Substitutions in a minibinder against a DUF6984 family protein

The starting design was a 75-residue minibinder that laid its strands and loops against a DUF6984 family protein from Adhaeribacter. All structures and binding changes here were computed, not measured.

Target sequence: MEKRQLKPEEIKLIEKLLHDKPEAKKLLPQLRTVQVEELPDGGMGSLRFAGSNSPERRLGKEIAAQIGHDVDKVPITVSLRIDNFGDLYELDFWKVNFSPIRQLPEFK

Starting binder: NYKVKYFKDEDGAAAEFEDEDGEIFYVGIRYRDGEIRFYLFEPDFSNDEEAIREFLEERGLSLDDIIEKFKEILQ

Here is the predicted structure of the unmutated complex.
């Protein structure tokens, strides 16, 4: 699977998720250069972030979560998780009927 | 008097409830970080089982019955 940089709409979404979060100071500068892989999650578009090559790298914690809706009105949960080093680990999308996401959600 | 649709994948399940007026809410479970989390959408309650049970009971529904149906479809 090819790694890629974040798309502009993905950056905007993560910036909204990080609003007023203590982790924002460390993480926001990374968004333009970080590499991601798209997860095979049935068209939901969840992303795994490249990080440390340390064999000790593991999931740390969820630092932000929000609920939005797709254009078909079906709810989407969005969760941003960091690894145990405090770096981005995963952006998770769950559209509750498990159909593919058509458009990234807006949170307002 | 709900029309109910069930959905699943390997990480969870959800049920869509549509009333006679076309208003929809969802009940869902998802396996996250080694535990099962419960969700209600419209109104939104994440992992608040008591609130979800109250919402459902007010509408004549049982979270336990819904969970049993999820167990059947996830086998």
């Amino acid at each position: 699977m090819e790694k890629r940089q974040l798309k502009p709409e993905e950056i905007k979404l993560i910036e909204k998720l990080l609003h007023d979060k203590p982790e924002a100071k460390k993480l926001l500068p990374q968004l333009r250069t970080v590499q991601v892989e798209e997860l095979p999650d049935g068209g939901m578009g969840s992303l795994r972030f490249a990080g440390s090559n340390s064999p000790e790298r593991r999931l740390g914690k969820e630092i932000a979560a929000q609920i939005g809706h797709d254009v078909d009105k079906v709810p989407i949960t969005v969760s941003l998780r960091i690894d145990n080093f405090g770096d981005l680990y995963e952006l998770d999308f769950w559209k509750v009927n498990f159909s593919p996401i058509r458009q990234l959600p807006e949170f307002k | 008097n709900y029309k109910v649709k069930y959905f699943k994948d390997e990480d969870g399940a959800a049920a869509e409830f549509e009333d006679e007026d076309g208003e929809i809410f969802y009940v869902g479970i998802r396996y996250r970080d080694g535990e099962i989390r419960f969700y209600l959408f419209e109104p939104d309650f994440s992992n608040d089982e008591e609130a979800i049970r109250e919402f459902l009971e007010e509408r004549g529904l049982s979270l336990d019955d819904i969970i049993e149906k999820f167990k059947e479809i996830l086998q």

The binder's Tyr26, Tyr39 and Phe41 covered a largely nonpolar target patch of Ile67, Pro75, Thr77, Trp94 and Val96, while its Phe7 rested on target Asn97 and Phe98. Binder Arg30 and Arg32 formed salt bridges with target Asp92.

The first candidate carried D9N, at a binder aspartate lying against target Phe98. Compared with the start, its predicted binding was better, and it became the running best. Asn9 kept that contact as the binder shifted. Shedding a charge beside an aromatic ring may have helped.

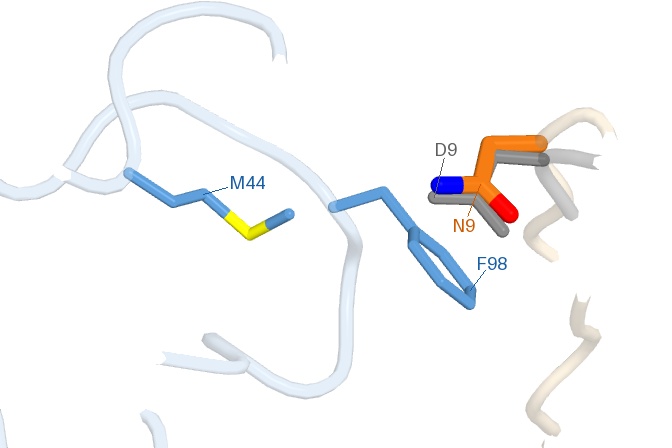
D9N near target Met44 and Phe98, with the old side chain gray, the new one orange and target residues blue. Throughout, dashed lines are the polar contacts of just the one model drawn; the text follows the consensus of the predictions, so the two can differ.

R32Y replaced an arginine that now paired with target Glu90 and Asp92, close to the like-charged target Arg81. Predicted binding was greatly impaired. Tyr32 lay against Arg81 and hydrogen-bonded to it, apparently poor compensation for the lost salt bridges.

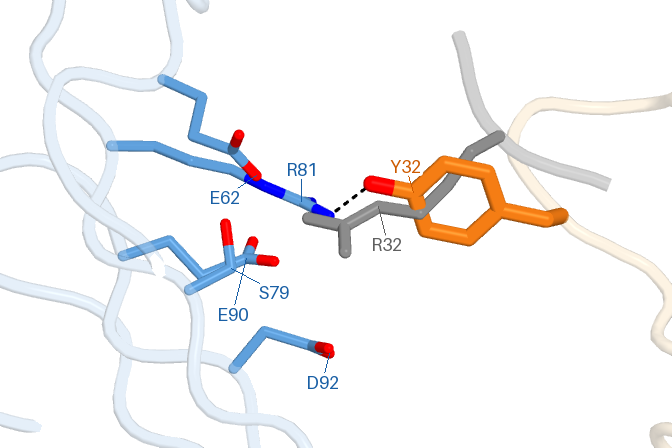
R32Y near target Arg81, Glu90 and Asp92.

P43E changed a loop proline with no lasting target contact. It was predicted to make a poorer binder than the running best. Glu43 found no steady partner either, so the contacts did not explain the result.

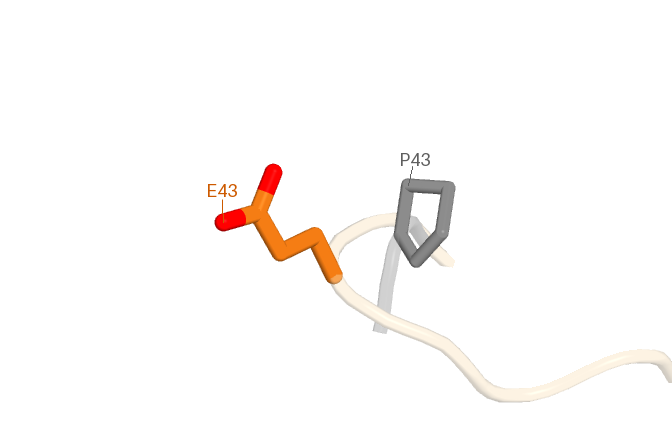
P43E, with no target residue close enough to draw.

R32V put a short, nonpolar side chain where arginine bridged target Glu90 and Asp92. According to the model, it probably impaired recognition. Val32 only grazed target Arg81, presumably lacking both the reach and the charge to engage the acids.

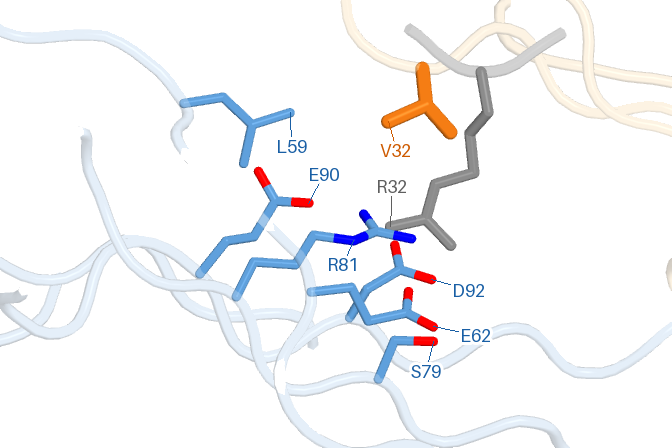
R32V near target Arg81, Glu90 and Asp92.

Y39L exchanged a strand tyrosine resting on target Trp94. The binder's predicted hold loosened. Leu39 touched target Thr77, Trp94 and Val96, while binder Phe41 lost Trp94. Touching more residues was no advantage here, perhaps because a flat ring suited the tryptophan better.

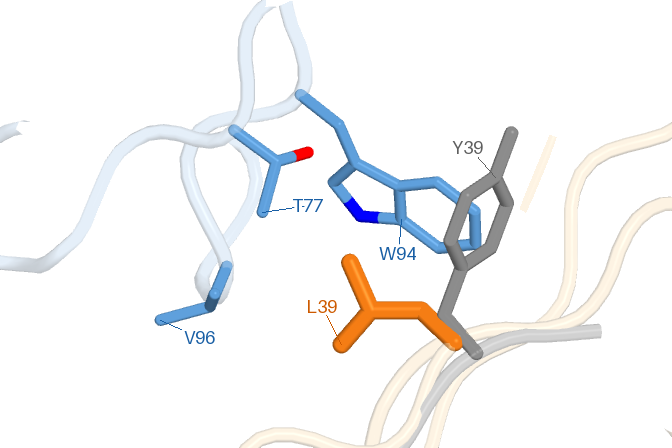
Y39L near target Thr77, Trp94 and Val96, with the old binder laid onto the new pose.

F41M altered the strand residue spanning target Ile67, Pro75, Thr77, Trp94 and Val96. The candidate was predicted to bind about as well as the running best and was not kept. Met41 retained Ile67, Pro75 and Thr77, suggesting that a ring was dispensable here.

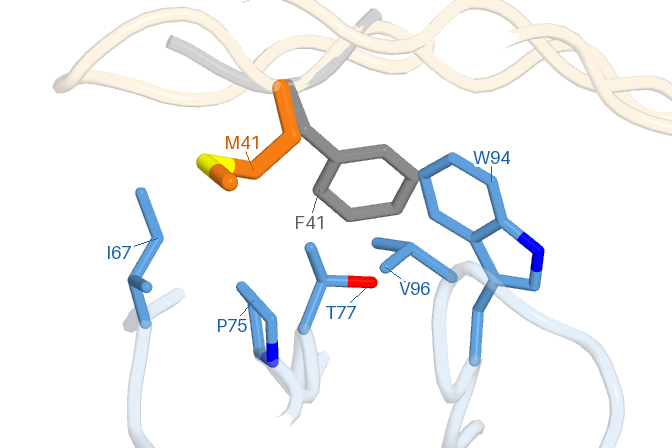
F41M near target Ile67, Pro75 and Thr77, with the old binder laid onto the new pose.

R32E reversed the charge facing target Glu90 and Asp92. Against the running best, its computed binding was judged far worse. Glu32 made no steady contact and the binder shifted, plausibly because repulsion had replaced attraction.

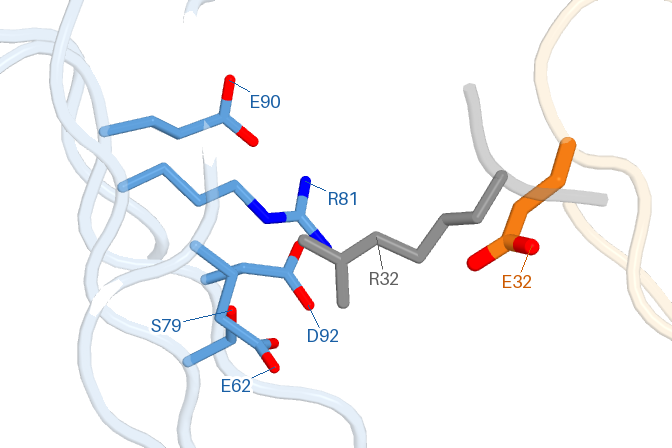
R32E near target Arg81, Glu90 and Asp92.

Next came A13P+R30F+E42M. In the binder, Ala13 had brushed target Phe98, Arg30 had engaged target Asp92 and Trp94, and Glu42 had hydrogen-bonded to target His69. Modelled binding was severely impaired. The candidate could not be placed reliably, leaving its contacts unknown. Proline can disrupt a strand and phenylalanine cannot form a salt bridge, but no single substitution could be blamed.

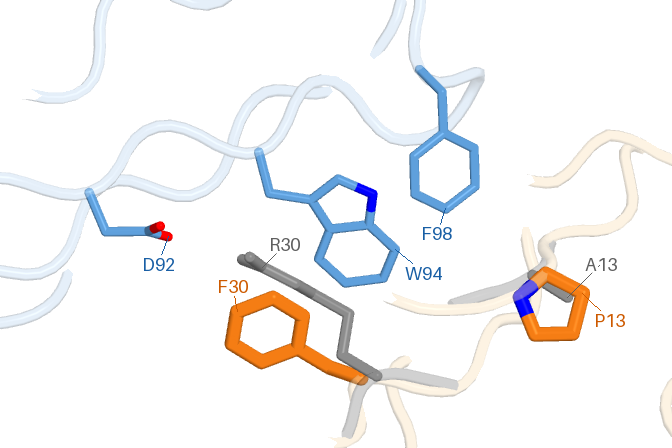
R30F and A13P near target Asp92, Trp94 and Phe98, with the variant laid onto the earlier pose.

F45Y added a hydroxyl to a loop ring that had no steady target contact. It was predicted to make a better binder and joined D9N in the running best. Tyr45 also lacked a steady partner, but packing changed elsewhere. Binder Ala14 met target Trp94, binder Pro43 met target Ile67, and binder Phe41 traded target Trp94 and Val96 for Ile76. Binder Arg32 also no longer crowded target Arg81. The benefit may therefore have been indirect.

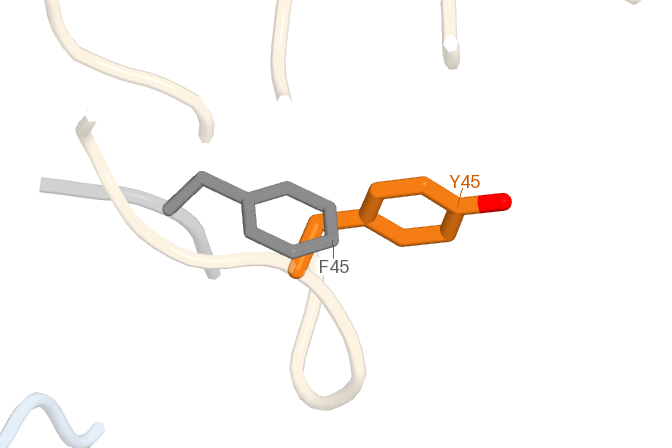
F45Y, with the old binder laid onto the new pose and no target residue close enough to draw.

F41L replaced the ring now lying on target Ile67, Pro75, Ile76 and Thr77. According to the model, it probably enhanced recognition, and it was carried forward. Leu41 kept all but Ile76. Binder Tyr45 settled onto target Ala65 and Ile67, and binder Asn9 hydrogen-bonded to the backbone of target Asp41, although some contacts went, including binder Arg30's salt bridge to Asp41. Compact, branched leucine may have seated the binder better than bulky phenylalanine or flexible methionine, though methionine had been tried before Tyr45 was present.

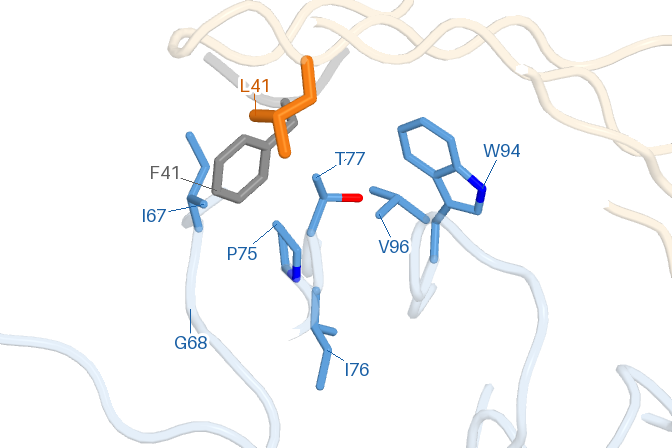
F41L near target Ile67, Pro75, Ile76 and Thr77.

A13S+R32N+N47F changed the alanine skimming target Phe98, the arginine contacting target Leu39, Glu90 and Asp92, and a loop asparagine hydrogen-bonded to target Glu62. The predicted hold loosened greatly. In a shifted pose, Asn32 had no steady partner, and Ser13 and Phe47 made only glancing contacts. Losing Arg32 was a likely contributor, given the single substitutions there.

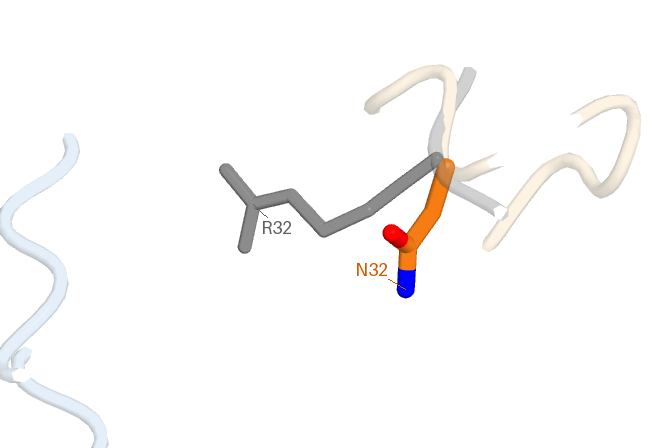
R32N, with the old binder laid onto the new pose and no target residue close enough to draw.

R30E+R32I+R37M replaced three binder arginines that between them formed salt bridges with target Glu90 and Asp92. Versus the running best, the candidate was expected to be much the weaker binder. Glu30 sat near the like-charged Asp92, Ile32 lay against Glu90, and Met37 touched target Leu59. Binder Tyr39 and Tyr45 gained hydrogen bonds, but these apparently could not make up for the lost charge pairing.

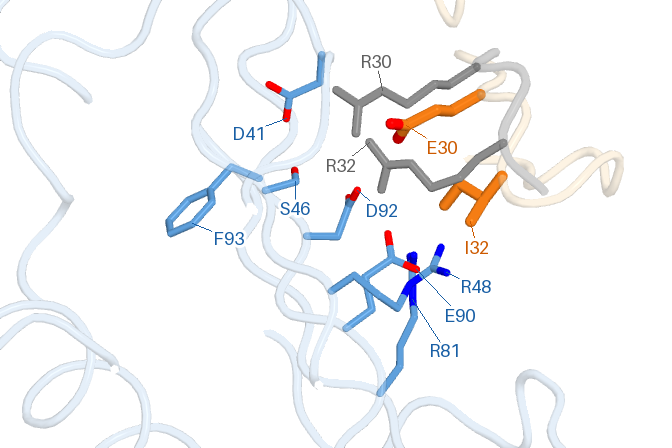
R32I and R30E near target Asp41, Glu90 and Asp92.

A14L+R30F+Y39E involved three binder strands. Ala14 had rested on target Phe98, Arg30 had bonded to target Asp92 and the Phe93 backbone, and Tyr39 had contacted target Asp92 and Trp94. Computed binding was judged far worse. The binder took a different pose, with Leu14 and Phe30 on Trp94 and Glu39 near the like-charged target Glu62. Abandoning Asp92 may have mattered, though the three effects could not be separated.

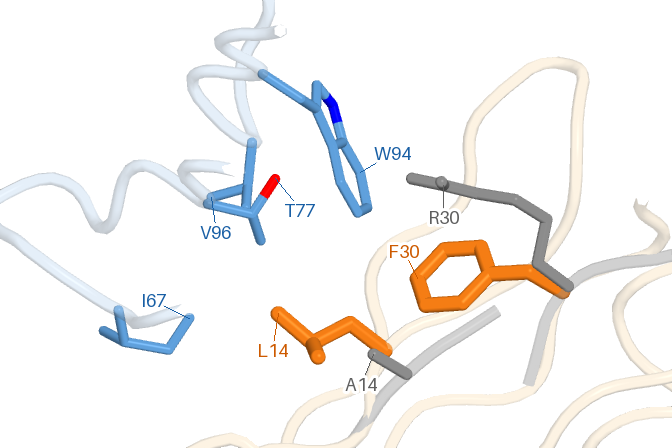
R30F and A14L near target Trp94 and Val96, with the old binder laid onto the new pose.

A14S gave a hydroxyl to the alanine on target Phe98. Predicted binding was essentially unchanged, and alanine stayed. Ser14 kept the contact and added a hydrogen bond to the backbone of target Val96. That bond may only have repaid the cost of taking the hydroxyl out of water.

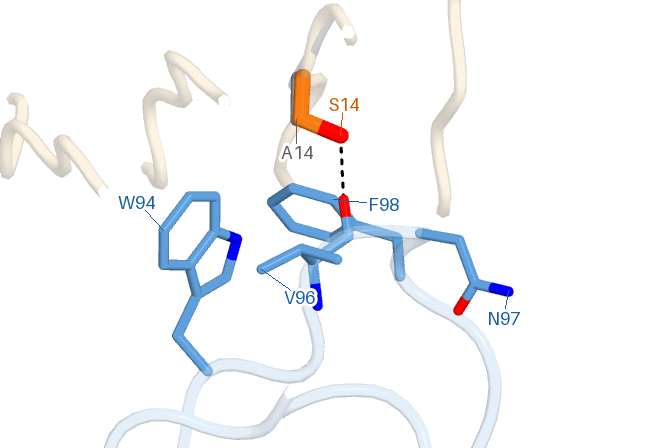
A14S near target Val96 and Phe98.

D11I+R30K+N47S changed a loop aspartate grazing target Pro40 and Asp41, the arginine bonded to target Asp92 and Phe93, and the asparagine bonded to target Glu62. Together they were predicted to make a better binder, and all were kept. Ile11 lay against Asp41, and Ser47 preserved the Glu62 bond. Lys30 bridged Asp41 and Asp92, kept the Phe93 backbone bond, and touched target Met44, Trp94 and Phe98. Binder Arg32 also paired with Asp41, while binder Tyr45 gained hydrogen bonds to target Glu62 and Ser79. Better charge matching around Asp41 was a plausible reason, but the credit belonged to the set.

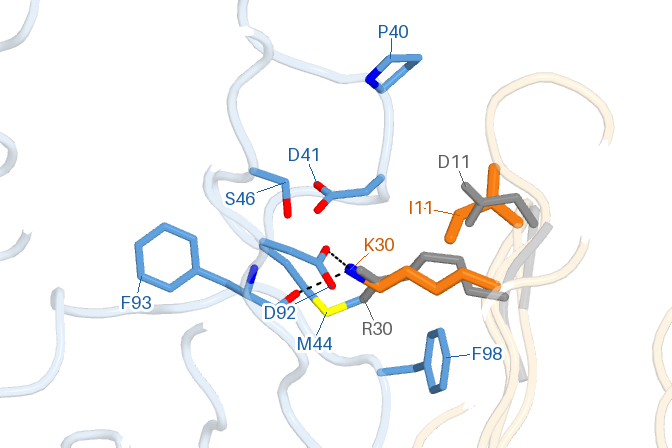
R30K and D11I near target Asp41, Met44, Asp92 and Phe98.

G12S added a side chain at a strand glycine that lightly touched target Phe98. According to the model, it probably impaired recognition, so glycine stayed. Binder Ser12 and Phe7 now pressed on Phe98, while binder Lys30 lost its packing against target Trp94 and Phe98. The new contacts may have displaced more useful ones.

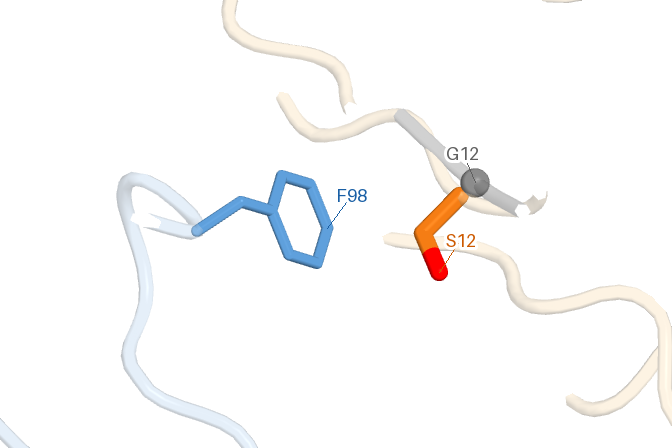
G12S beside target Phe98.

The overall best was D9N+D11I+R30K+F41L+F45Y+N47S. It was predicted to bind far better than the start, with a confidently modelled interface.

Final binder: NYKVKYFKNEIGAAAEFEDEDGEIFYVGIKYRDGEIRFYLLEPDYSSDEEAIREFLEERGLSLDDIIEKFKEILQ

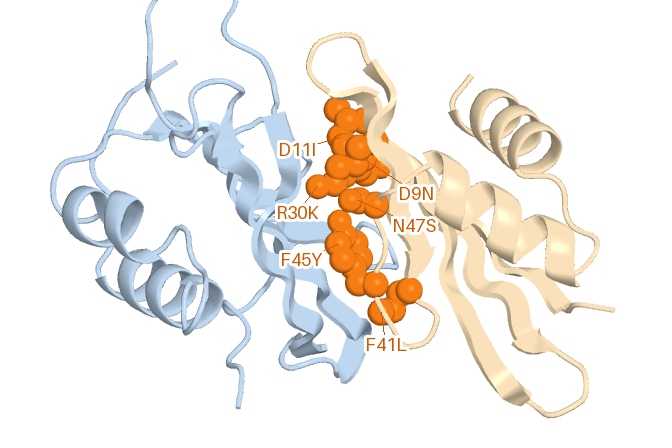
The final complex, with the target pale blue, the binder pale orange and side chains that differ from the start as orange spheres.

The predictions favored positive side chains facing the target's Asp41, Glu90 and Asp92, supplied by binder Lys30, Arg32 and Arg37. The evidence was clearest for Arg32, where every replacement fared worse. On the target's nonpolar patch, they favored binder Tyr39 against Trp94 and binder Leu41 against Ile67, Pro75 and Thr77. Binder position 45 suited tyrosine, which eventually both packed and hydrogen-bonded, while position 47 kept a polar partner for target Glu62.

Around target Phe98, the predictions favored neutral Asn9, Gly12 and a small residue at position 14 of the binder. They argued against placing acids opposite the target's acids, crowding Phe98, or trading salt bridges for nonpolar bulk.